Nanobody substitutions against a Peptoniphilus cupin domain protein

The surface that this nanobody covered on its target, a cupin domain protein from Peptoniphilus, combined strands and loops. The strands offered hydrophobic side chains alongside a histidine and several basic residues, while the loops offered charged groups, prolines, a serine and exposed backbone. All structures and outcomes here were computed predictions, with no experiment behind them.

Target sequence: MNPLFKGGDVATLKELITYEADTVAKKEIASNAGMKLILMAFDTGEKLSPHRAPANAILTILEGEGKVDYEGDAHELKAGDMIYFEEGGLHSVEAKGKMKMALMLMA

Starting nanobody: EVQLVESGGRLVRTGGSLRLSCAASGDTSNIDVVGWFRQAPGKEREVVAEIGVILDFPWHADFVKGRFTISRDNAKNTVYLQMNSLKPEDTAVYYCAANPNPVGRTPQYHWGQGTQVTVSS

This is the structural model for those sequences.
Amino acid sequence: MNPLFKGGDVATLKELITYEADTVAKKEIASNAGMKLILMAFDTGEKLSPHRAPANAILTILEGEGKVDYEGDAHELKAGDMIYFEEGGLHSVEAKGKMKMALMLMA
Amino acid sequence: EVQLVESGGRLVRTGGSLRLSCAASGDTSNIDVVGWFRQAPGKEREVVAEIGVILDFPWHADFVKGRFTISRDNAKNTVYLQMNSLKPEDTAVYYCAANPNPVGRTPQYHWGQGTQVTVSS
């Protein structure tokens, strides 16, 4: 159960999270037994090191641009783009400038 | 300079249990992923489990699902691997690894020195 919203609430995802200096901010905004929706805001040049996806996931760029390596292939992504990760997929994420993204984990 | 020290490897019988620990020290402020890998004699090193510091989500390779559990104690900068229902094929040196290098397509991990796990029949 996610206490952040009630029925009928309208939100602009990129406005629900703010950048924090020299880090990657995160905020879980919805969850249940089958999914989690997490926002992340990367200060300039911040990144996530290569790691395995813990579940099938959709990564969507909300603003800015980033580079995502997935299973050895590099992808340049901009606002509105998404990339799909399979569970166990090896990936990394690197912001070009400031960047916001949404990560939906699907059990 | 991150330093990783594994402990807990020993000889156990088939069906037994064992918990491995990985203590991180030195420059730990940049650790965002910790994993367990293993290497049996004559085989390539393979990933067993990973856990992220930022998202705190565990992942386990299929060949250990249901038997091994990775977990983390943030207060101690320590990651654990609980190993249950051990089989002889789990015999290997187990390595802790952290902060895979994002350069290129091959991660370059920071590695511990390894701890030997031997599972006897």

Numbering runs sequentially along each chain and follows no antibody scheme. At the start, Asp32 in CDR1 hydrogen bonded to target Ser49. In CDR2, Glu50 met target Arg52, Ile54, Leu55 and Phe57 lay against the target's strands, and Trp59 rested on target Arg52, Pro54, Glu87 and Gly88. Framework Lys65 formed a salt bridge with target Glu87, and the CDR3 prolines gathered around target Pro50. Each mutant of the binder was built from and compared with the working design, meaning the best one so far.

The first mutant combined Asp32Gly in CDR1 with Asn101Trp and Pro107Gln in CDR3, and it was disfavored by the calculation. Asp32 had hydrogen bonded to target Ser49, while Pro107 had rested on target Pro50 and Asn101 had only grazed it. The mutant could not be placed reliably, so its contacts were unknown, and no single substitution could be blamed.

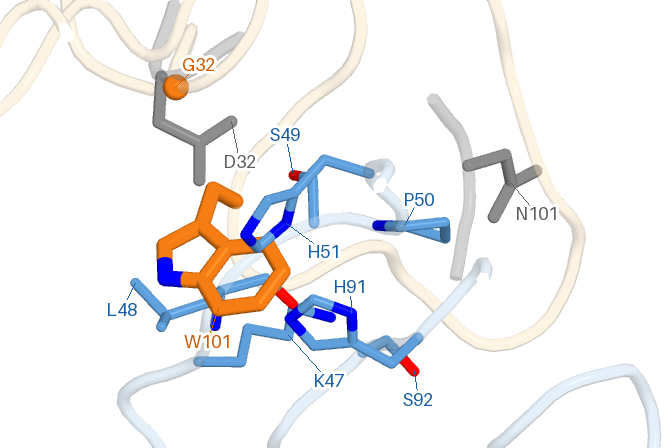
Asn101Trp and Asp32Gly are laid onto the earlier pose near target Lys47 to His51, with old side chains gray, new ones orange and target residues blue. These views use one predicted model apiece and draw its polar contacts as dashes; the text goes by what most predictions agree on, which may be fewer bonds.

Leu55Gln and Pro58Gly in CDR2, together with Arg105Gln in CDR3, made little difference to the calculation. Position 55 traded its contact with target Ile38 for Met40, Leu48 and His51, with hydrogen bonds to target His51 and Lys26. Position 58 stayed peripheral, and position 105 lost its hold on target Gly72. Gains and losses may have cancelled, and the starting design was retained.

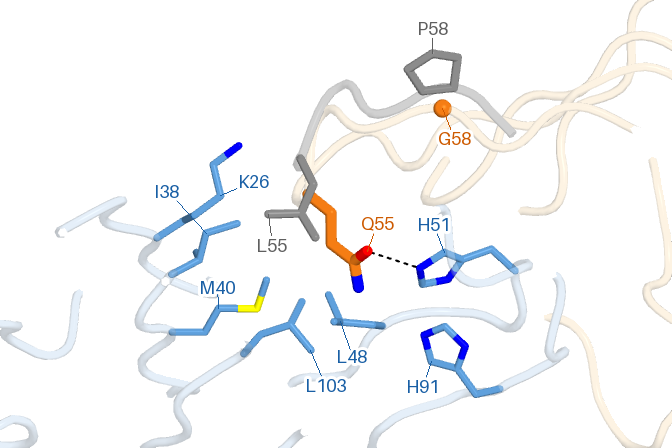
Leu55Gln and Pro58Gly are shown with target Lys26, Ile38, Met40, Leu48 and His51.

The CDR3 substitutions Asn99Met, Pro100Ser and Pro102Phe were disfavored as a group. Both prolines had leaned on target Pro50, Pro102 had also reached target Lys47, and Asn99 had just brushed target Ser49. No dependable placement emerged for the mutant. Removing two prolines while adding bulk may have reshaped the loop, but the individual effects could not be separated.

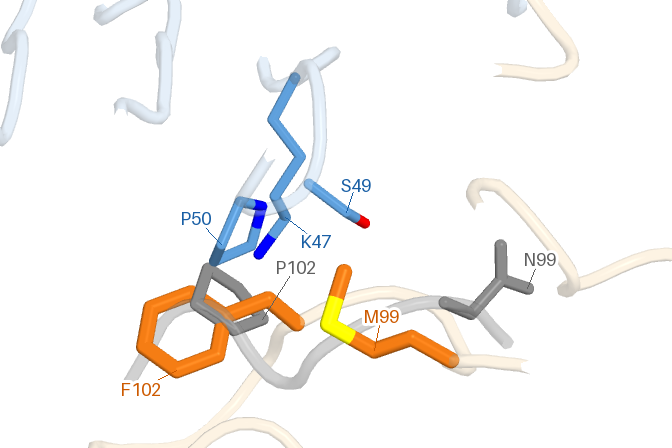
Pro102Phe and Asn99Met appear beside target Lys47, Ser49 and Pro50.

Gly52Leu in CDR2 was strongly favored by the calculation. Glycine had made no lasting contact, whereas leucine lay against target His51. Nearby, binder Leu55 picked up target Lys26, and binder Phe57 exchanged target Lys36 for Leu103. The leucine probably filled empty space beside the histidine ring with nonpolar surface. This mutant became the working design.

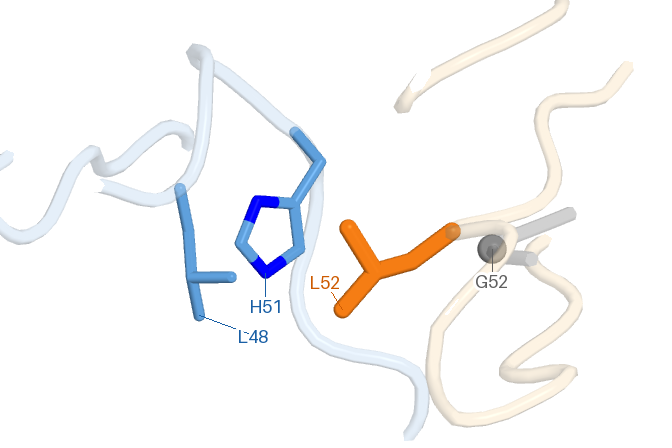
Gly52Leu is shown with target Leu48 and His51.

Asp32Tyr, made alone in CDR1, was strongly disfavored. The aspartate had hydrogen bonded to both the backbone and the side chain of target Ser49, a job well suited to a compact carboxylate with two accepting oxygens. With tyrosine there, the binder's position became uncertain. The large ring presumably could not reproduce that short polar link, and Asp32 stayed.

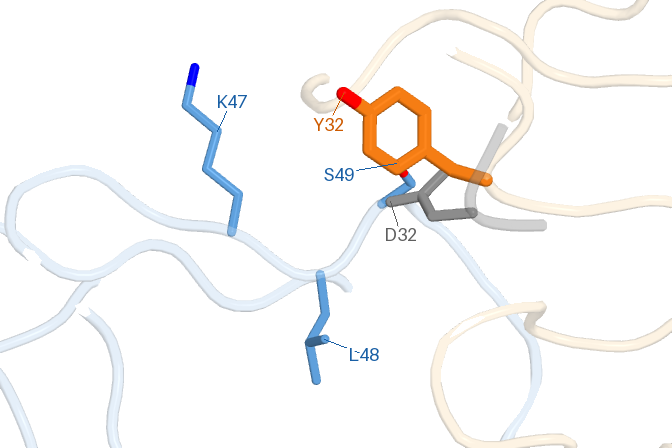
Asp32Tyr is drawn next to target Lys47, Leu48 and Ser49.

When Asp32Tyr was combined with Ile54Ser and Trp59Gln in CDR2, the calculation strongly disfavored the mutant. In the working design, Asp32 held target Ser49, Ile54 sat against target Val24 and Met40, and Trp59 covered target Arg52 and Gly88. The mutant had no trustworthy pose. Losing nonpolar surface may have hurt, but Asp32Tyr alone had already caused a large drop, so the cost of the other two remained unknown.

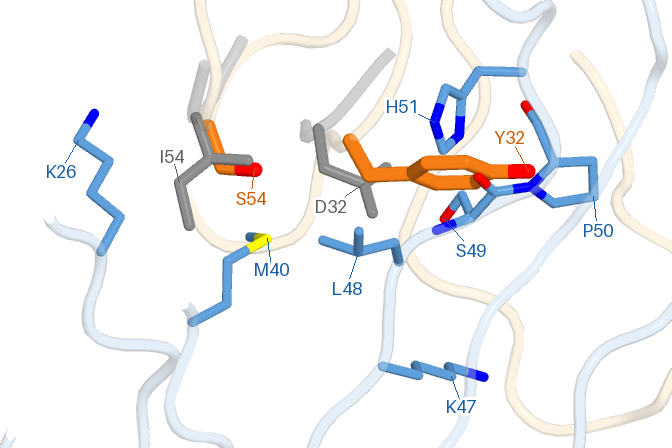
Asp32Tyr and Ile54Ser are laid onto the earlier pose, with target Lys26, Met40 and Lys47 to His51.

A mutant carrying Asn99Ile, Val103Arg and Arg105Gln in CDR3 was favored by the calculation. None of these positions had kept a consistent target contact in the working design. Now Ile99 rested on target Ser49, Gln105 made a backbone hydrogen bond to target Lys47, and Arg103 came just within reach of target Asp22 and Glu46, whose negative charges would suit it. Binder Trp59 also gained a hydrogen bond to target Glu87. Closer engagement of CDR3 with the target's loops plausibly explained the gain, though this comparison could not divide the credit. All three substitutions were carried forward.

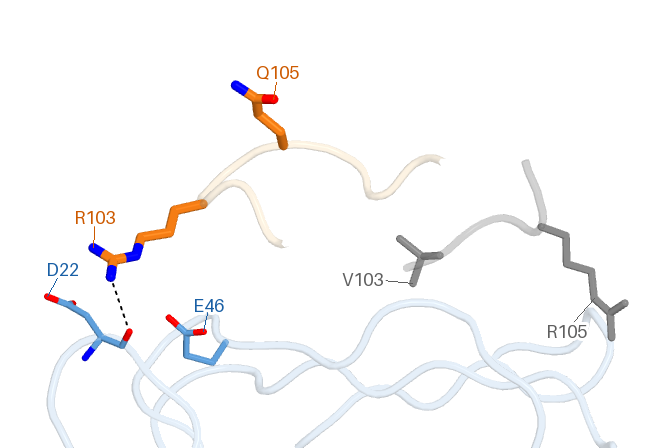
Val103Arg and Arg105Gln are shown with target Asp22 and Glu46, with the old binder laid onto the new pose.

Trp59Arg in CDR2 was heavily disfavored. Tryptophan had spread across target Arg52, Pro54, Glu87 and Gly88 and hydrogen bonded to that glutamate, whereas the arginine mutant could not be positioned with confidence. Although arginine might have paired with target Glu87, it lacked the broad indole face and would have brought positive charge close to target Arg52. Either could have contributed, and the tryptophan was kept.

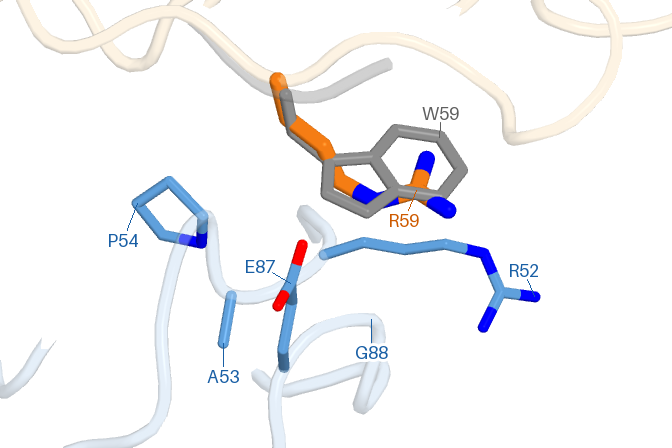
Trp59Arg appears among target Arg52, Ala53, Pro54, Glu87 and Gly88.

With Asp32Pro in CDR1, the calculation came out strongly against the mutant. Proline still touched target Ser49, but both hydrogen bonds were gone, and several CDR2 contacts rearranged, including the loss of binder Ile54 against target Met40. Proline may also have strained the loop. Taken with the glycine and tyrosine mutants, this suggested that position 32 needed to hydrogen bond to the serine, and that contact alone was not enough.

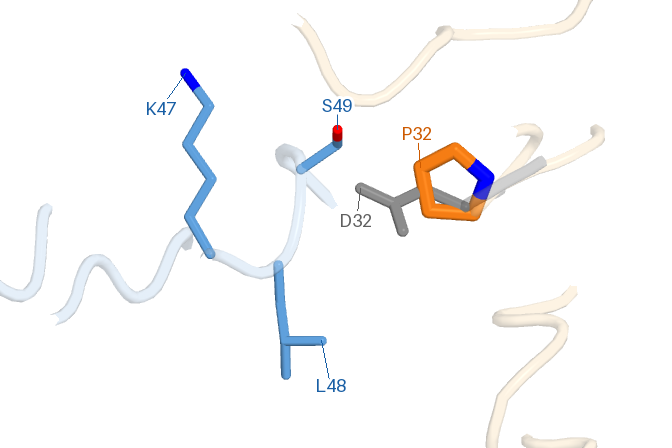
Asp32Pro is shown beside target Lys47, Leu48 and Ser49.

Leu52Asn in CDR2 was strongly disfavored by the calculation. Leucine had pressed against target His51, and the asparagine mutant gave no reliable arrangement of the complex. Asparagine is close to leucine in shape, but its amide is costly to bury without hydrogen bonding partners. Since both glycine and asparagine fared far worse than leucine, the site appeared to need nonpolar bulk.

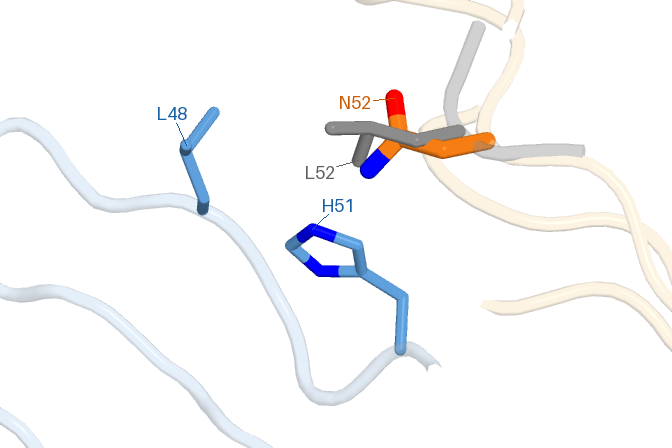
Leu52Asn is drawn with target Leu48 and His51.

Leu55Phe in CDR2, joined by Arg103Tyr and Tyr109Arg in CDR3, was disfavored by a wide margin. Position 55 left target Ile38, kept Met40 and added Val24, Lys26 and Leu48. Tyr103 lay on target Lys47 instead of approaching the acidic pair, and position 109 lost its faint contact with target Pro50. The binder also shifted, breaking the bond from Asp32 to the backbone of target Ser49 and pulling its Val33 and Glu50 off target His51. That displacement may have outweighed the new contacts, although its cause was not isolated. The working design was unchanged.

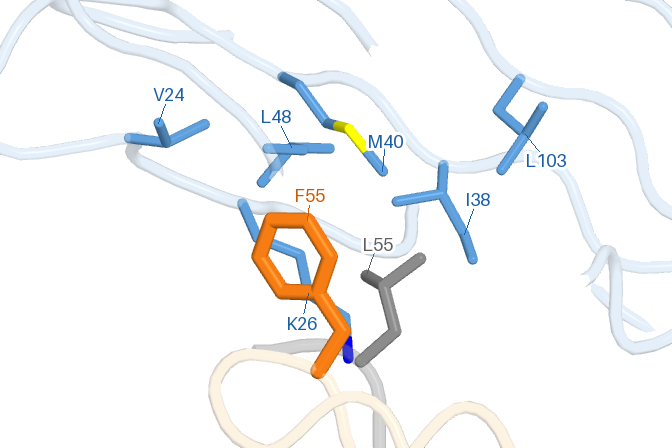
Leu55Phe is shown among target Val24, Lys26, Ile38, Met40, Leu48 and Leu103.

Asn101Ala in CDR3 was neither favored nor disfavored. Asparagine had only skimmed target Glu46 and Lys47, and alanine likewise skimmed target Lys47 and Ser49. In this version of the loop the side chain seemed to contribute little, so shortening it had little effect. Asn101 was retained.

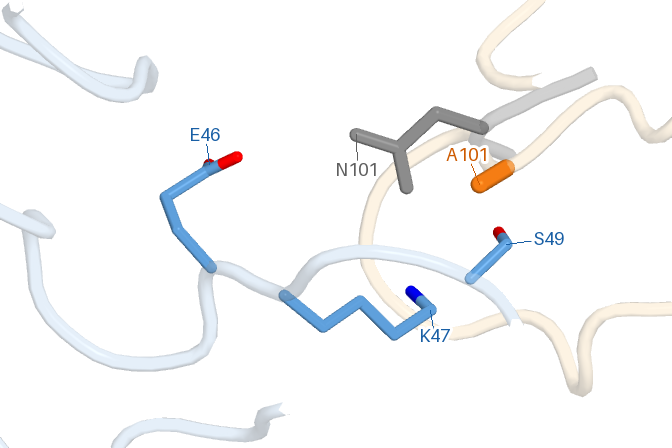
Asn101Ala appears near target Glu46, Lys47 and Ser49.

Pro100Thr, one position earlier in CDR3, was favored by the calculation. Its own contacts did not explain this, since proline had only brushed target Ser49 and threonine made no persistent contact. Its neighbors changed, however. Binder Arg103 now lay against target Glu46 and formed salt bridges with it and Asp22, binder Asn101 hydrogen bonded to target Lys47, and binder Pro107 left target Pro50. Threonine may have let the loop settle differently against the target. The earlier mutant containing Pro100Ser had changed two other residues, so it did not show whether any replacement for proline would serve. Thr100 entered the working design.

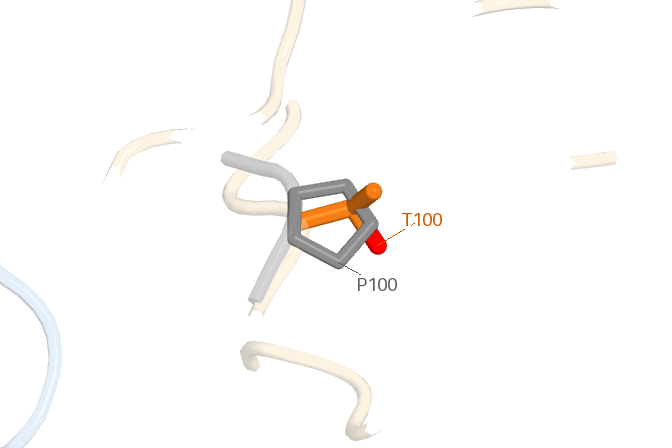
Pro100Thr is shown alone, with no target residue close enough to be drawn.

Arg103Lys in CDR3 left the calculation essentially unchanged. Lysine kept the salt bridges to target Asp22 and Glu46 and the hydrogen bond to the backbone of target Thr44, while giving up arginine's close packing against the two acids. A positive charge on a long side chain therefore seemed more important than the guanidinium group itself. Arg103 stayed.

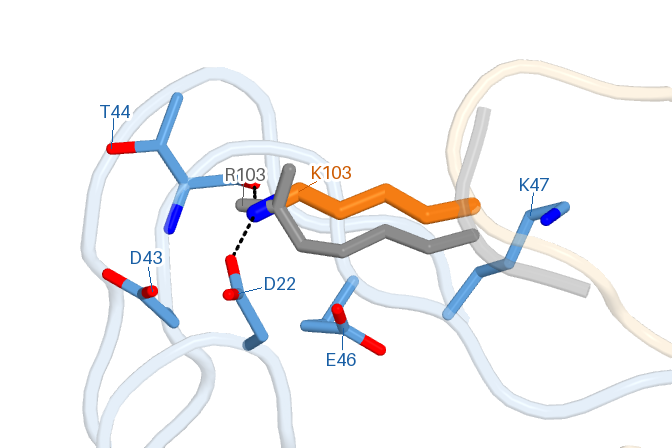
Arg103Lys is drawn with target Asp22, Asp43, Thr44, Glu46 and Lys47.

Asn101Ile in CDR3 was disfavored. In this working design, asparagine hydrogen bonded to both the backbone and the side chain of target Lys47, and isoleucine could only rest against it. Binder Pro102 and Arg103 also lost their hydrogen bonds to target Lys47 and Thr44, respectively. The neutral alanine result came before Pro100Thr, when Asn101 hardly reached the target, so the amide probably mattered only once the loop brought it within bonding distance. Isoleucine's branched bulk may also have interfered.

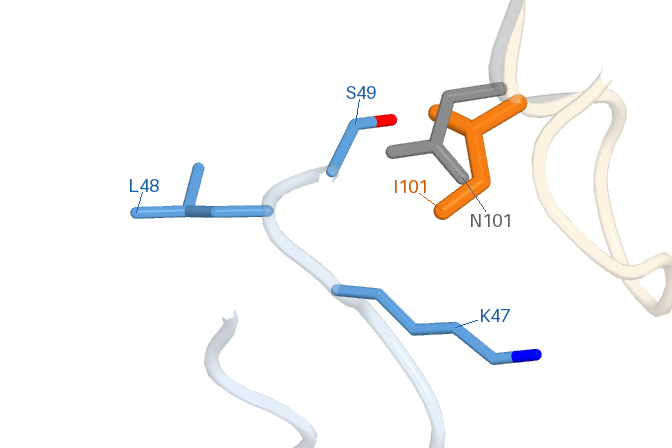
Asn101Ile is shown beside target Lys47, Leu48 and Ser49.

For Leu55Gly in CDR2, the calculation disfavored the mutant. Leucine had covered target Ile38 and Met40, whereas glycine only grazed target Lys26. Binder Ile54 lost target Met40 too, and binder Phe57 lost target Lys36. Removing the side chain likely uncovered the strand surface and loosened the loop. Since glutamine had been tolerated in an earlier combination, a medium-sized side chain may have mattered more here than strict hydrophobicity.

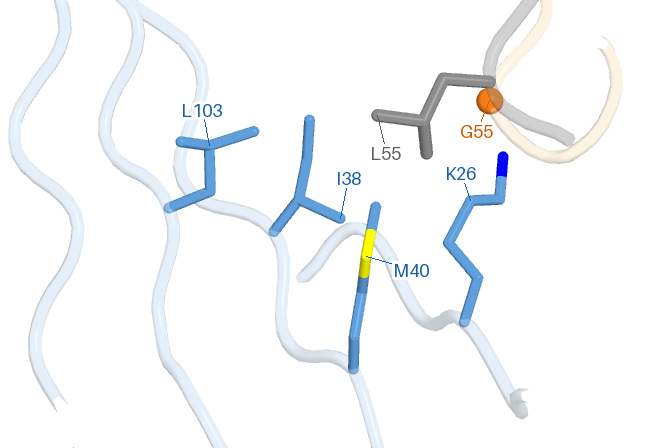
Leu55Gly appears with target Lys26, Ile38, Met40 and Leu103.

Ile99Asn, which restored the starting residue at this CDR3 position, was disfavored by the calculation. Both side chains lay against target Ser49, so the contacts did not explain the difference. Isoleucine may have fitted more snugly or supported the loop's shape. This single substitution did show that Ile99 helped the prediction in its present surroundings, and it was kept.

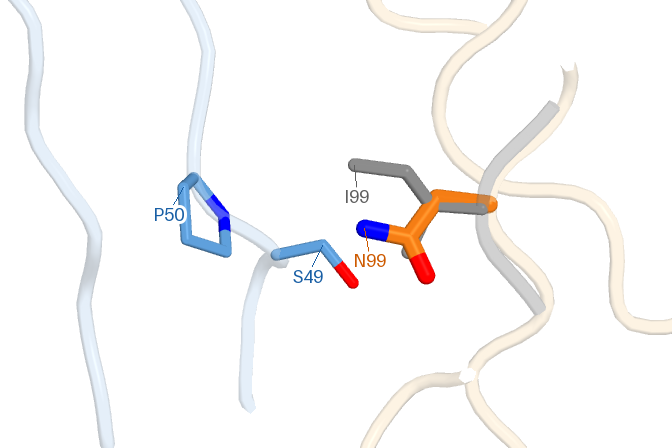
Ile99Asn is drawn next to target Ser49 and Pro50.

The best design overall carried Gly52Leu, Asn99Ile, Pro100Thr, Val103Arg and Arg105Gln. The calculation strongly favored it over the start, and its interface was predicted with confidence.

Final nanobody: EVQLVESGGRLVRTGGSLRLSCAASGDTSNIDVVGWFRQAPGKEREVVAEILVILDFPWHADFVKGRFTISRDNAKNTVYLQMNSLKPEDTAVYYCAAITNPRGQTPQYHWGQGTQVTVSS

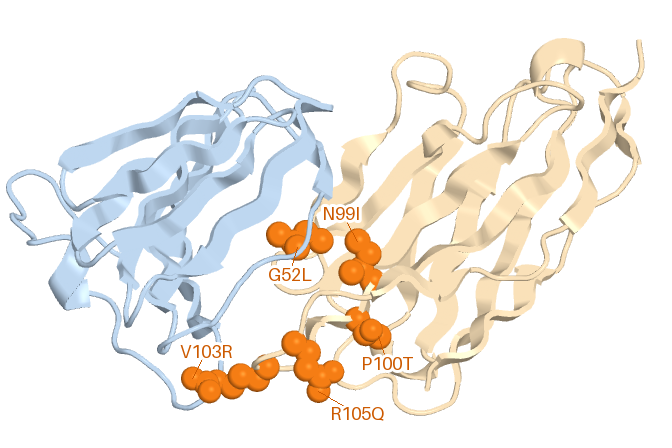
The whole final complex is shown with the target pale blue, the binder pale orange and the side chains that differ from the start as orange spheres.

Against this target, the predictions favored a largely nonpolar CDR2 flanked by polar anchors. In CDR2, that meant leucine at 52 against target His51, a medium-sized side chain at 55 over target Ile38 and Met40, and tryptophan at 59 across target Arg52, Pro54, Glu87 and Gly88. Binder Glu50, Ile54, Phe57 and Lys65 also sat in the modelled interface, though none was varied alone. In CDR1, the predictions favored aspartate at 32, hydrogen bonded to target Ser49. In CDR3, they favored isoleucine at 99, threonine at 100, asparagine at 101 to bond with target Lys47, and arginine or lysine at 103 facing target Asp22 and Glu46. They disfavored giving up the hydrogen bonds at 32 or 101, leaving 52 empty or polar, stripping the side chain from 55, and putting arginine at 59, as well as a combination that gained local contacts while shifting the binder from its anchors.